Client: What surface does the binder cover on this target, the zebrafish ribosomal protein uL2?

Target sequence: GRVIRGQRKGAGSVFKAHVKHRKGAAKLRHIDFAERHGYIKGIVKDIIHDPGRGAPLAKVMFRDPYRFKKRTELFIAAEGIHTGQFIYCGKKAQLNIGNVLPVGTMPEGTIVCCLEEKPGDRGKLARASGNYATVISHNPETKKSRVKLPSGSKKVISSANRAVVGVVAGGGRIDKPILKAGRAYHKYKAKRNCWPRVRGVAMNPVEHPFGGGNHQHIGKPSTIRRDAPAGRKVGLIAARRTGRLRGTKTVQDKEN

Starting binder, a 63-residue minibinder: DEALERMLQVLFRFLYALVRNLRRTDSPEERRQYRRWIRQVERHILRVIRELIRRAAEEAAQQ

Predicted structure:
Amino acid sequence: GRVIRGQRKGAGSVFKAHVKHRKGAAKLRHIDFAERHGYIKGIVKDIIHDPGRGAPLAKVMFRDPYRFKKRTELFIAAEGIHTGQFIYCGKKAQLNIGNVLPVGTMPEGTIVCCLEEKPGDRGKLARASGNYATVISHNPETKKSRVKLPSGSKKVISSANRAVVGVVAGGGRIDKPILKAGRAYHKYKAKRNCWPRVRGVAMNPVEHPFGGGNHQHIGKPSTIRRDAPAGRKVGLIAARRTGRLRGTKTVQDKEN
Amino acid sequence: DEALERMLQVLFRFLYALVRNLRRTDSPEERRQYRRWIRQVERHILRVIRELIRRAAEEAAQQ
Repeated sequence: GRVIRGQRKGAGSVFKAHVKHRKGAAKLRHIDFAERHGYIKGIVKDIIHDPGRGAPLAKVMFRDPYRFKKRTELFIAAEGIHTGQFIYCGKKAQLNIGNVLPVGTMPEGTIVCCLEEKPGDRGKLARASGNYATVISHNPETKKSRVKLPSGSKKVISSANRAVVGVVAGGGRIDKPILKAGRAYHKYKAKRNCWPRVRGVAMNPVEHPFGGGNHQHIGKPSTIRRDAPAGRKVGLIAARRTGRLRGTKTVQDKEN
Repeated sequence: DEALERMLQVLFRFLYALVRNLRRTDSPEERRQYRRWIRQVERHILRVIRELIRRAAEEAAQQ
């Protein structure tokens, strides 16, 4: 059979992301003495749209602490910031929407975004529009903090990891249905070549392991072993079982 | 706007967490810090509420 679409994606080519008009990598400042021991002030110069991203970005200008020059950083905008607003970054920054602080300096229950996963990685978690993480608890002895991620998963991270206080701007995006093909076209045009998606069962046998037959159906077990060769490894890869793990889920009461 | 309403809900949850922590803390220094944070969050809440009221007034005037 022919090489399937999933095998072709690894080489890039027409599947490369459409990055020509992207505005740059949105990252927190490189951690430095000013952020570790005090704070540095920046001003939001502009709030811009980054193609392929739901969240707006903020251009924040800082004075370089070591040279006579200004440096502009590109941050993911927290909801509620505006052009002309001052942003404070560092251990001694106040807990205000848009400021960047180590999670260890924040009280339990703080809502954050653009959270570092490792110290100094400049923000990896809770970056999508409307997303946030919550600071759950601190362990001062190990210098670790427990956070709740947008997925609901809880993670222990270094208390030195920085985060932006607040929620990523542009929330509500997923609550609005796309409704028509034209909107989907423009949505994915800015991202990469992944739309429209043809189902494997709608293909011929040479094109996909699920293809062929007089009716659209898989025609073989939907599960496949983890060590199956490329081109064959489709469906429920390395499934331990199918169906619901703990039976039918009951409707949970809304306690809060 | 729906985004402002979601921000308000998040800010109220944050406010409740700060108030809960204030009630649990006996240290005068920590209590003072929590009260400062609460005031800052309340200021942001009021800013969002004012914007929602302003937008509602604009919609009513256009009717």

Consultant: It covers a patch made mostly of loops and short strands, with hydrophobic side chains among polar ones and glycines. Every structure and outcome here is a model prediction, and experiments might show something different.

Client: The first round is H44Q, in the binder's second helix. The starting design has no reliable pose, so H44 has no contacts to go by. How does the edit compare?

Consultant: It probably outperforms the start, and it is carried forward. Q44 hydrogen-bonds to the target backbone at L95 and I97, and both packs against and hydrogen-bonds to N96. A flexible amide can donate and accept hydrogen bonds at once, which likely anchors the helix on this loop.

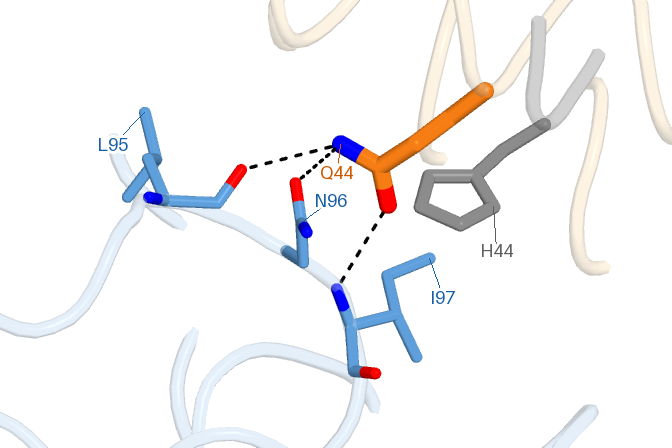
H44Q beside target L95, N96 and I97, with the old side chain gray, the new one orange and target residues blue. The close-ups each come from a single predicted structure, whose polar contacts are dashed; the text goes by what most predictions agree on, which may be fewer bonds.

Client: Next is A3M in the first helix, where A3 only grazes target E79. Is this variant worse at binding than the best design so far?

Consultant: No, it is predicted to be better, and it is kept. M3 lies against target E79 and G80, so the longer side chain seems to reach a surface that alanine hardly can.

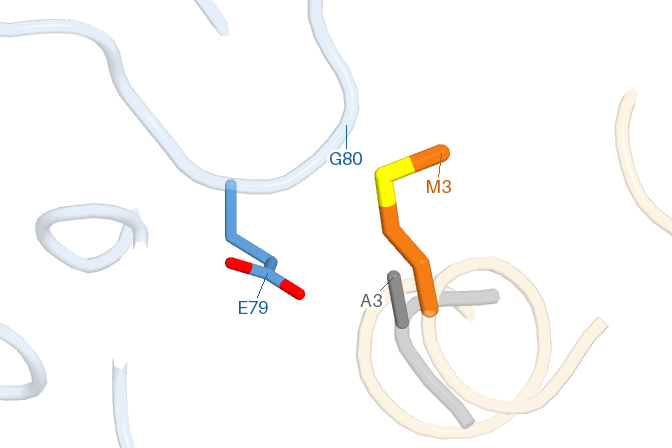
A3M with target E79 and G80.

Client: Now M3S comes with R47E. M3 rests on target E79 and G80, while R47, in the second helix, brushes N96. I need a binder at least as good as the best design so far. Does this clear the bar?

Consultant: Yes, the prediction has it surpassing that bar, and both edits stay. S3 hydrogen-bonds to E79 and the backbone of G80, while E47 makes no lasting target contact. Binder R6 also settles against E79, and V10 against I97. A small hydroxyl may suit this polar spot better than methionine, but neither edit can be credited separately.

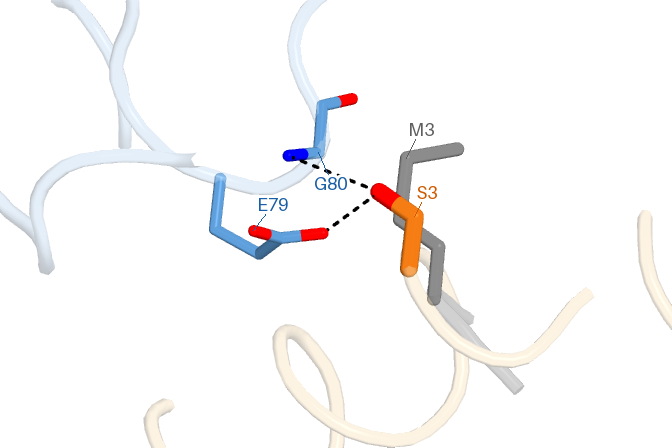
M3S with target E79 and G80.

Client: Take R6W with R20H, both in the first helix. R6 packs against target E79 and forms a salt bridge with it, and R20 just skims N256. True or false: this variant would outperform the best design so far.

Consultant: False, it is expected to underperform by a wide margin, so both edits are dropped. W6 touches E79 and V167 but cannot form the salt bridge. H20 has no stable contact, and binder V10 loses I97. The missing charge pair is a plausible cause, though R20H may contribute.

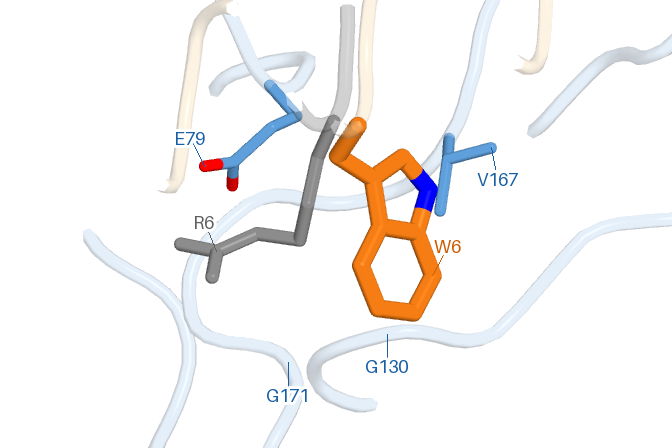
R6W with target E79, G130, V167 and G171.

Client: R13, in the first helix, lies against target I111 and forms a salt bridge with E255. How does R13L alter the interaction?

Consultant: It leaves the predicted interaction essentially unaltered and is not adopted. L13 keeps the I111 contact without the salt bridge. That suggests the pairing with E255 is dispensable, at least when a hydrophobic side chain takes over.

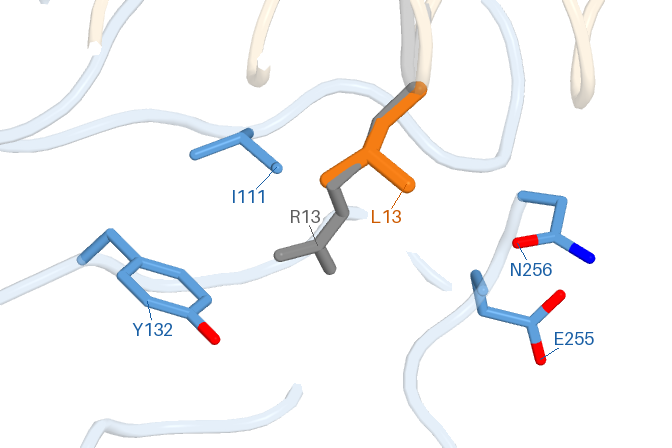
R13L with target I111, Y132, E255 and N256.

Client: W37, in the second helix, sits against target L95 and P107. Would W37M count as an affinity-maturing edit?

Consultant: No, it sharply erodes predicted affinity, so W37 stays. M37 touches L95, N96 and I97 but not P107, and the binder shifts. Its M7 gains V167, V10 gains Y132 and S3 makes a backbone hydrogen bond with D175, yet S3 and R6 both lose their hold on E79. The broad tryptophan ring probably helps set the pose by spanning L95 and P107.

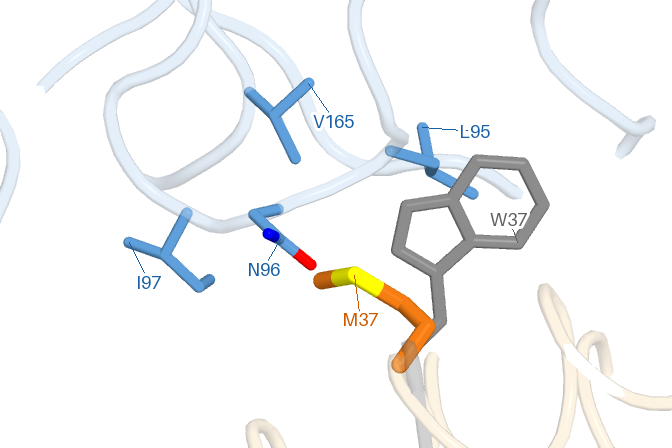
W37M with target L95, N96, I97 and V165, the old binder laid onto the new pose.

Client: This round combines R13N with V41F. R13 has its contacts with target I111 and E255, and V41, in the second helix, hardly reaches L95. How does the pair compare with the best design so far?

Consultant: It probably underperforms, and neither edit is kept. N13 still meets I111, and F41 gets no more from L95 than valine does. Binder A17 gains G109 and R24 pairs with E108, but R6 loses its packing on E79, V10 loses I97, and Q44 loses its bond to the L95 backbone. Since R13L gives up E255 harmlessly, I suspect the polar asparagine or the bulky phenylalanine, without being able to separate them.

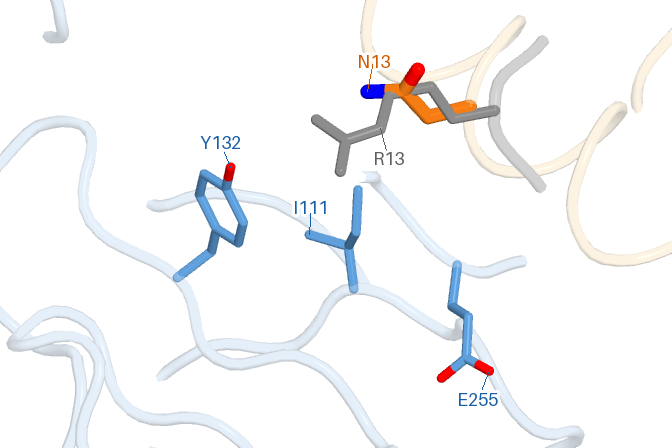
R13N with target I111, Y132 and E255.

Client: M7, in the first helix, nestles against target G80 and I97. Is the M7L variant worse at binding than the best design so far?

Consultant: Yes, far worse in the model, so M7 remains. L7 touches E79 instead. Binder R6 gives up E79, salt bridge included, for G171, while V10 moves from I97 to V167 and F14 picks up L95. Branched leucine apparently cannot fit where the slender methionine does, and its neighbors are disturbed as a result.

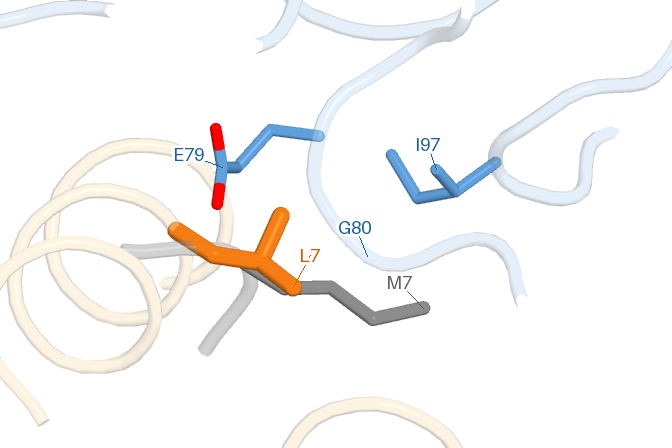
M7L with target E79, G80 and I97.

Client: D26 sits in the binder's loop, with no consistent target contact. Does D26E at least equal the best design so far?

Consultant: Yes, it is predicted to match it, though with no gain it is not taken up. E26 keeps the same charge and also stays off the target, which likely explains the tie.

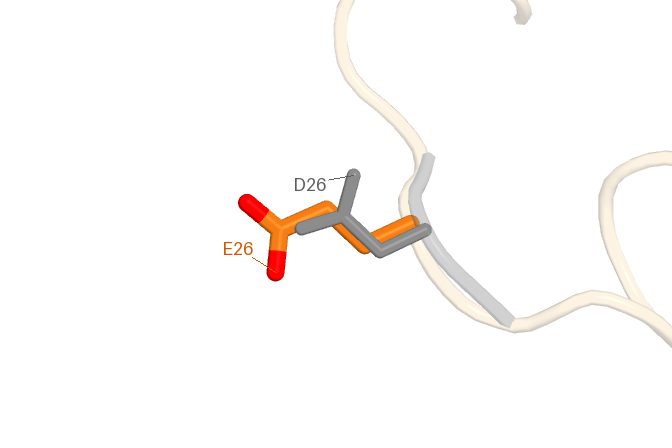
D26E, with no target residue close enough to be drawn.

Client: F14, in the first helix, presses against target T110, I111 and V165. True or false: F14L would outperform the best design so far.

Consultant: False, it is expected to underperform and is set aside. L14 retains only T110. Binder V10 gains V167, R13 gains Y132 and A17 gains G109, evidently without compensating. Leucine seems to lack the reach to cover I111 and V165.

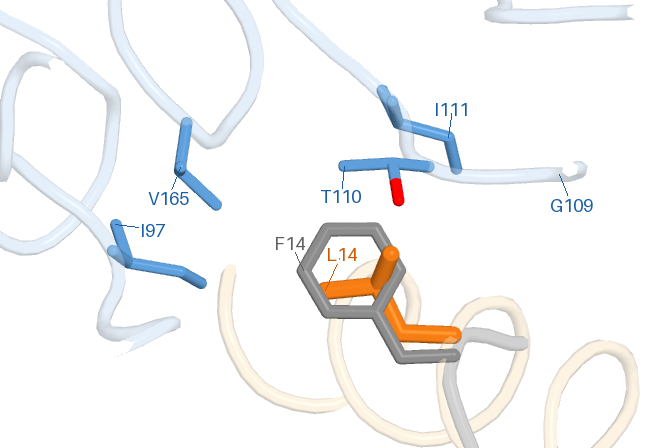
F14L with target I97, G109, T110, I111 and V165.

Client: Now M7L is paired with L11M, also in the first helix. M7 contacts target G80 and I97, and L11 leans on I97 too. What happens to the interaction?

Consultant: The modelled interaction is greatly diminished, and both edits are discarded. L7 again moves to E79, and M11 only brushes I97. Binder R6 loses E79, V10 trades I97 for V167, and F14 gains L95 and P107. This resembles M7L alone, so L11M offers no rescue, and its own effect is unclear.

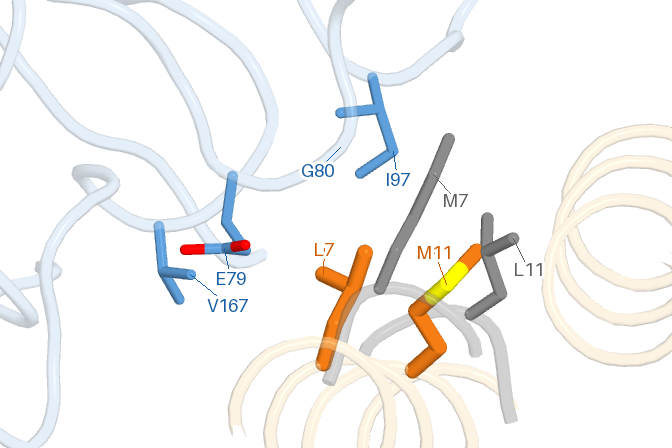
M7L and L11M with target E79, G80, I97 and V167.

Client: Back to F14 and its contacts with target T110, I111 and V165. Would F14M be an affinity-maturing edit?

Consultant: Yes, it raises predicted affinity and is carried forward. M14 preserves those contacts and adds L95. Binder V10 swaps I97 for V167 and R13 gains Y132, but V167 and Y132 are also gained with F14L, so they hardly explain the improvement. More likely, a long, flexible chain follows this hydrophobic patch better than a rigid ring or a shorter branched one.

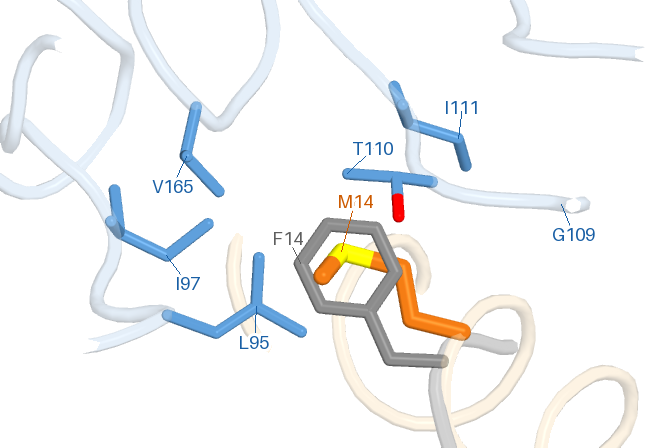
F14M with target L95, I97, G109, T110, I111 and V165.

Client: Y16, in the first helix, has no persistent contact with the target. How does Y16R compare with the best design so far?

Consultant: It probably matches it, and Y16 is retained. R16 does not engage the target either. A salt bridge appears between binder R24 and target E108, with no evident benefit.

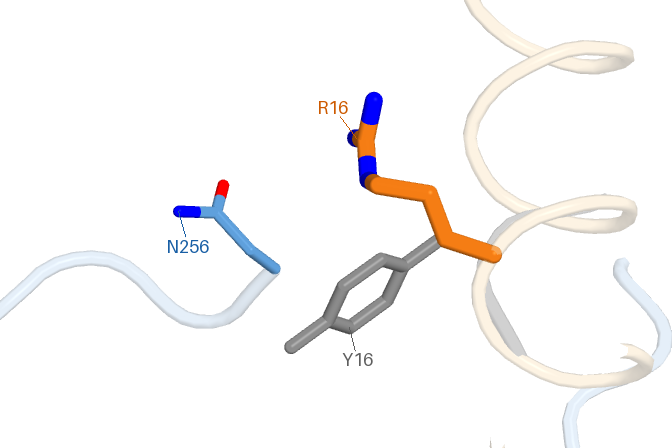
Y16R with target N256.

Client: L46, in the second helix, also makes no regular target contact. Is L46F worse at binding than the best design so far?

Consultant: No, the predictions are comparable, so the design is unchanged. F46 stays clear of the target too, and the extra bulk presumably has nothing there to grip.

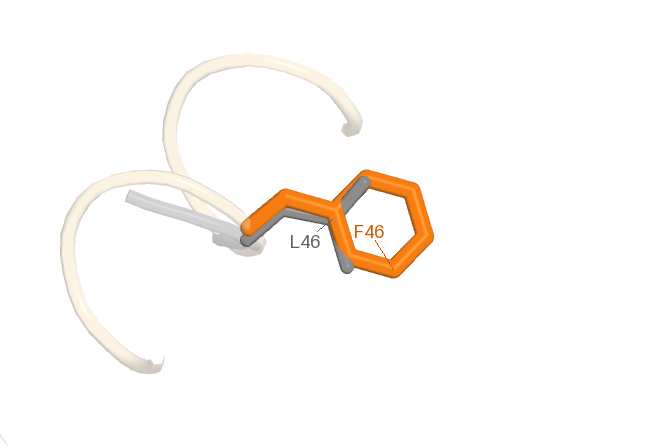
L46F, with no target residue near enough to be drawn.

Client: L18, in the first helix, rests on target P107. Does L18A clear the bar set by the best design so far?

Consultant: No, it is predicted to fall far short, and L18 stays. A18 loses hold of the target, although binder Y34 now meets P107 and R13 pairs with E255. Alanine is probably too short to cover the proline ring, and may leave a gap in the hydrophobic packing.

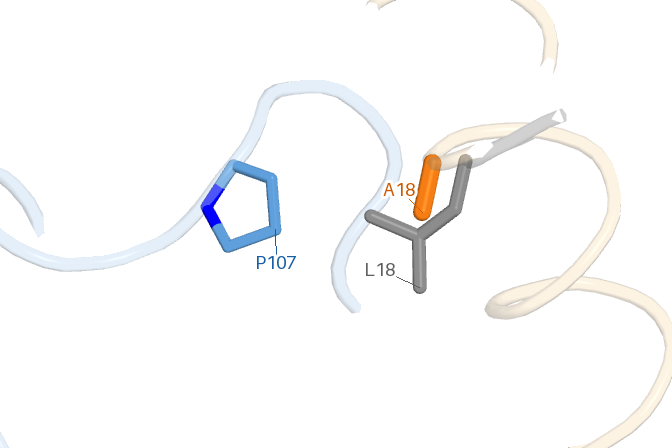
L18A with target P107.

Client: R43, in the second helix, makes only glancing contact with target Q94. True or false: R43H would outperform the best design so far.

Consultant: False, the two are expected to tie, and R43 is left in place. H43 has no dependable target contact, so the touch on Q94 seems to contribute little.

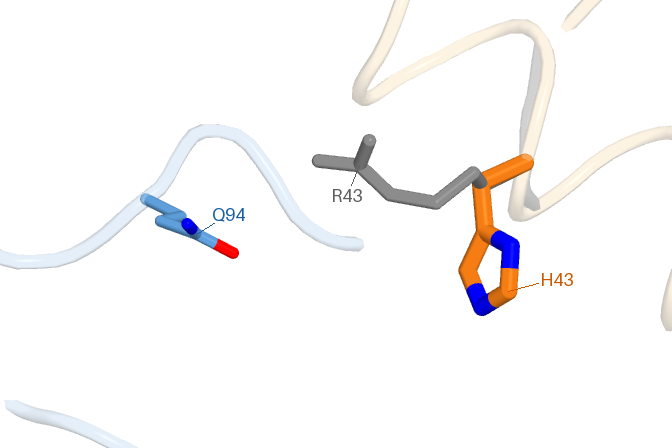
R43H with target Q94.

Client: Which design is best overall?

Consultant: The one carrying A3S, F14M, H44Q and R47E relative to the start. It is predicted to bind far better than the start, with a confidently modelled interface.

Final binder: DESLERMLQVLFRMLYALVRNLRRTDSPEERRQYRRWIRQVERQILEVIRELIRRAAEEAAQQ

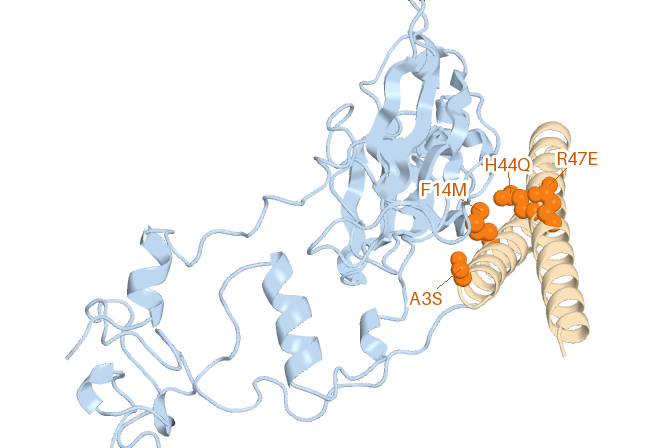
The whole final complex, with the target pale blue, the binder pale orange and side chains that differ from the start as orange spheres.

Client: So what does this target want from a binder?

Consultant: The predictions favor a hydrophobic center with polar anchors around it. In the center, they prefer unbranched methionine at binder position 7, against target G80 and I97, and at 14, against L95, T110, I111 and V165. L18 and the broad ring of W37 cover P107, with W37 also on L95. Binder V10, against I111 and V167, and L11, against I97, fill out the patch.

For anchors, they favor glutamine at 44, bonding to the target's L95 to I97 loop, and serine at 3 and arginine at 6, both facing E79, though those two are supported by paired edits. Binder Q40 and N21 add backbone hydrogen bonds to L95 and E108, but are never varied.

They argue against leucine at 7 or 14, methionine at 37, alanine at 18, and the pairs R6W with R20H and R13N with V41F. Position 13 tolerates leucine, while the edits at 16, 26, 43 and 46, which have little or no target contact, leave predicted binding about the same.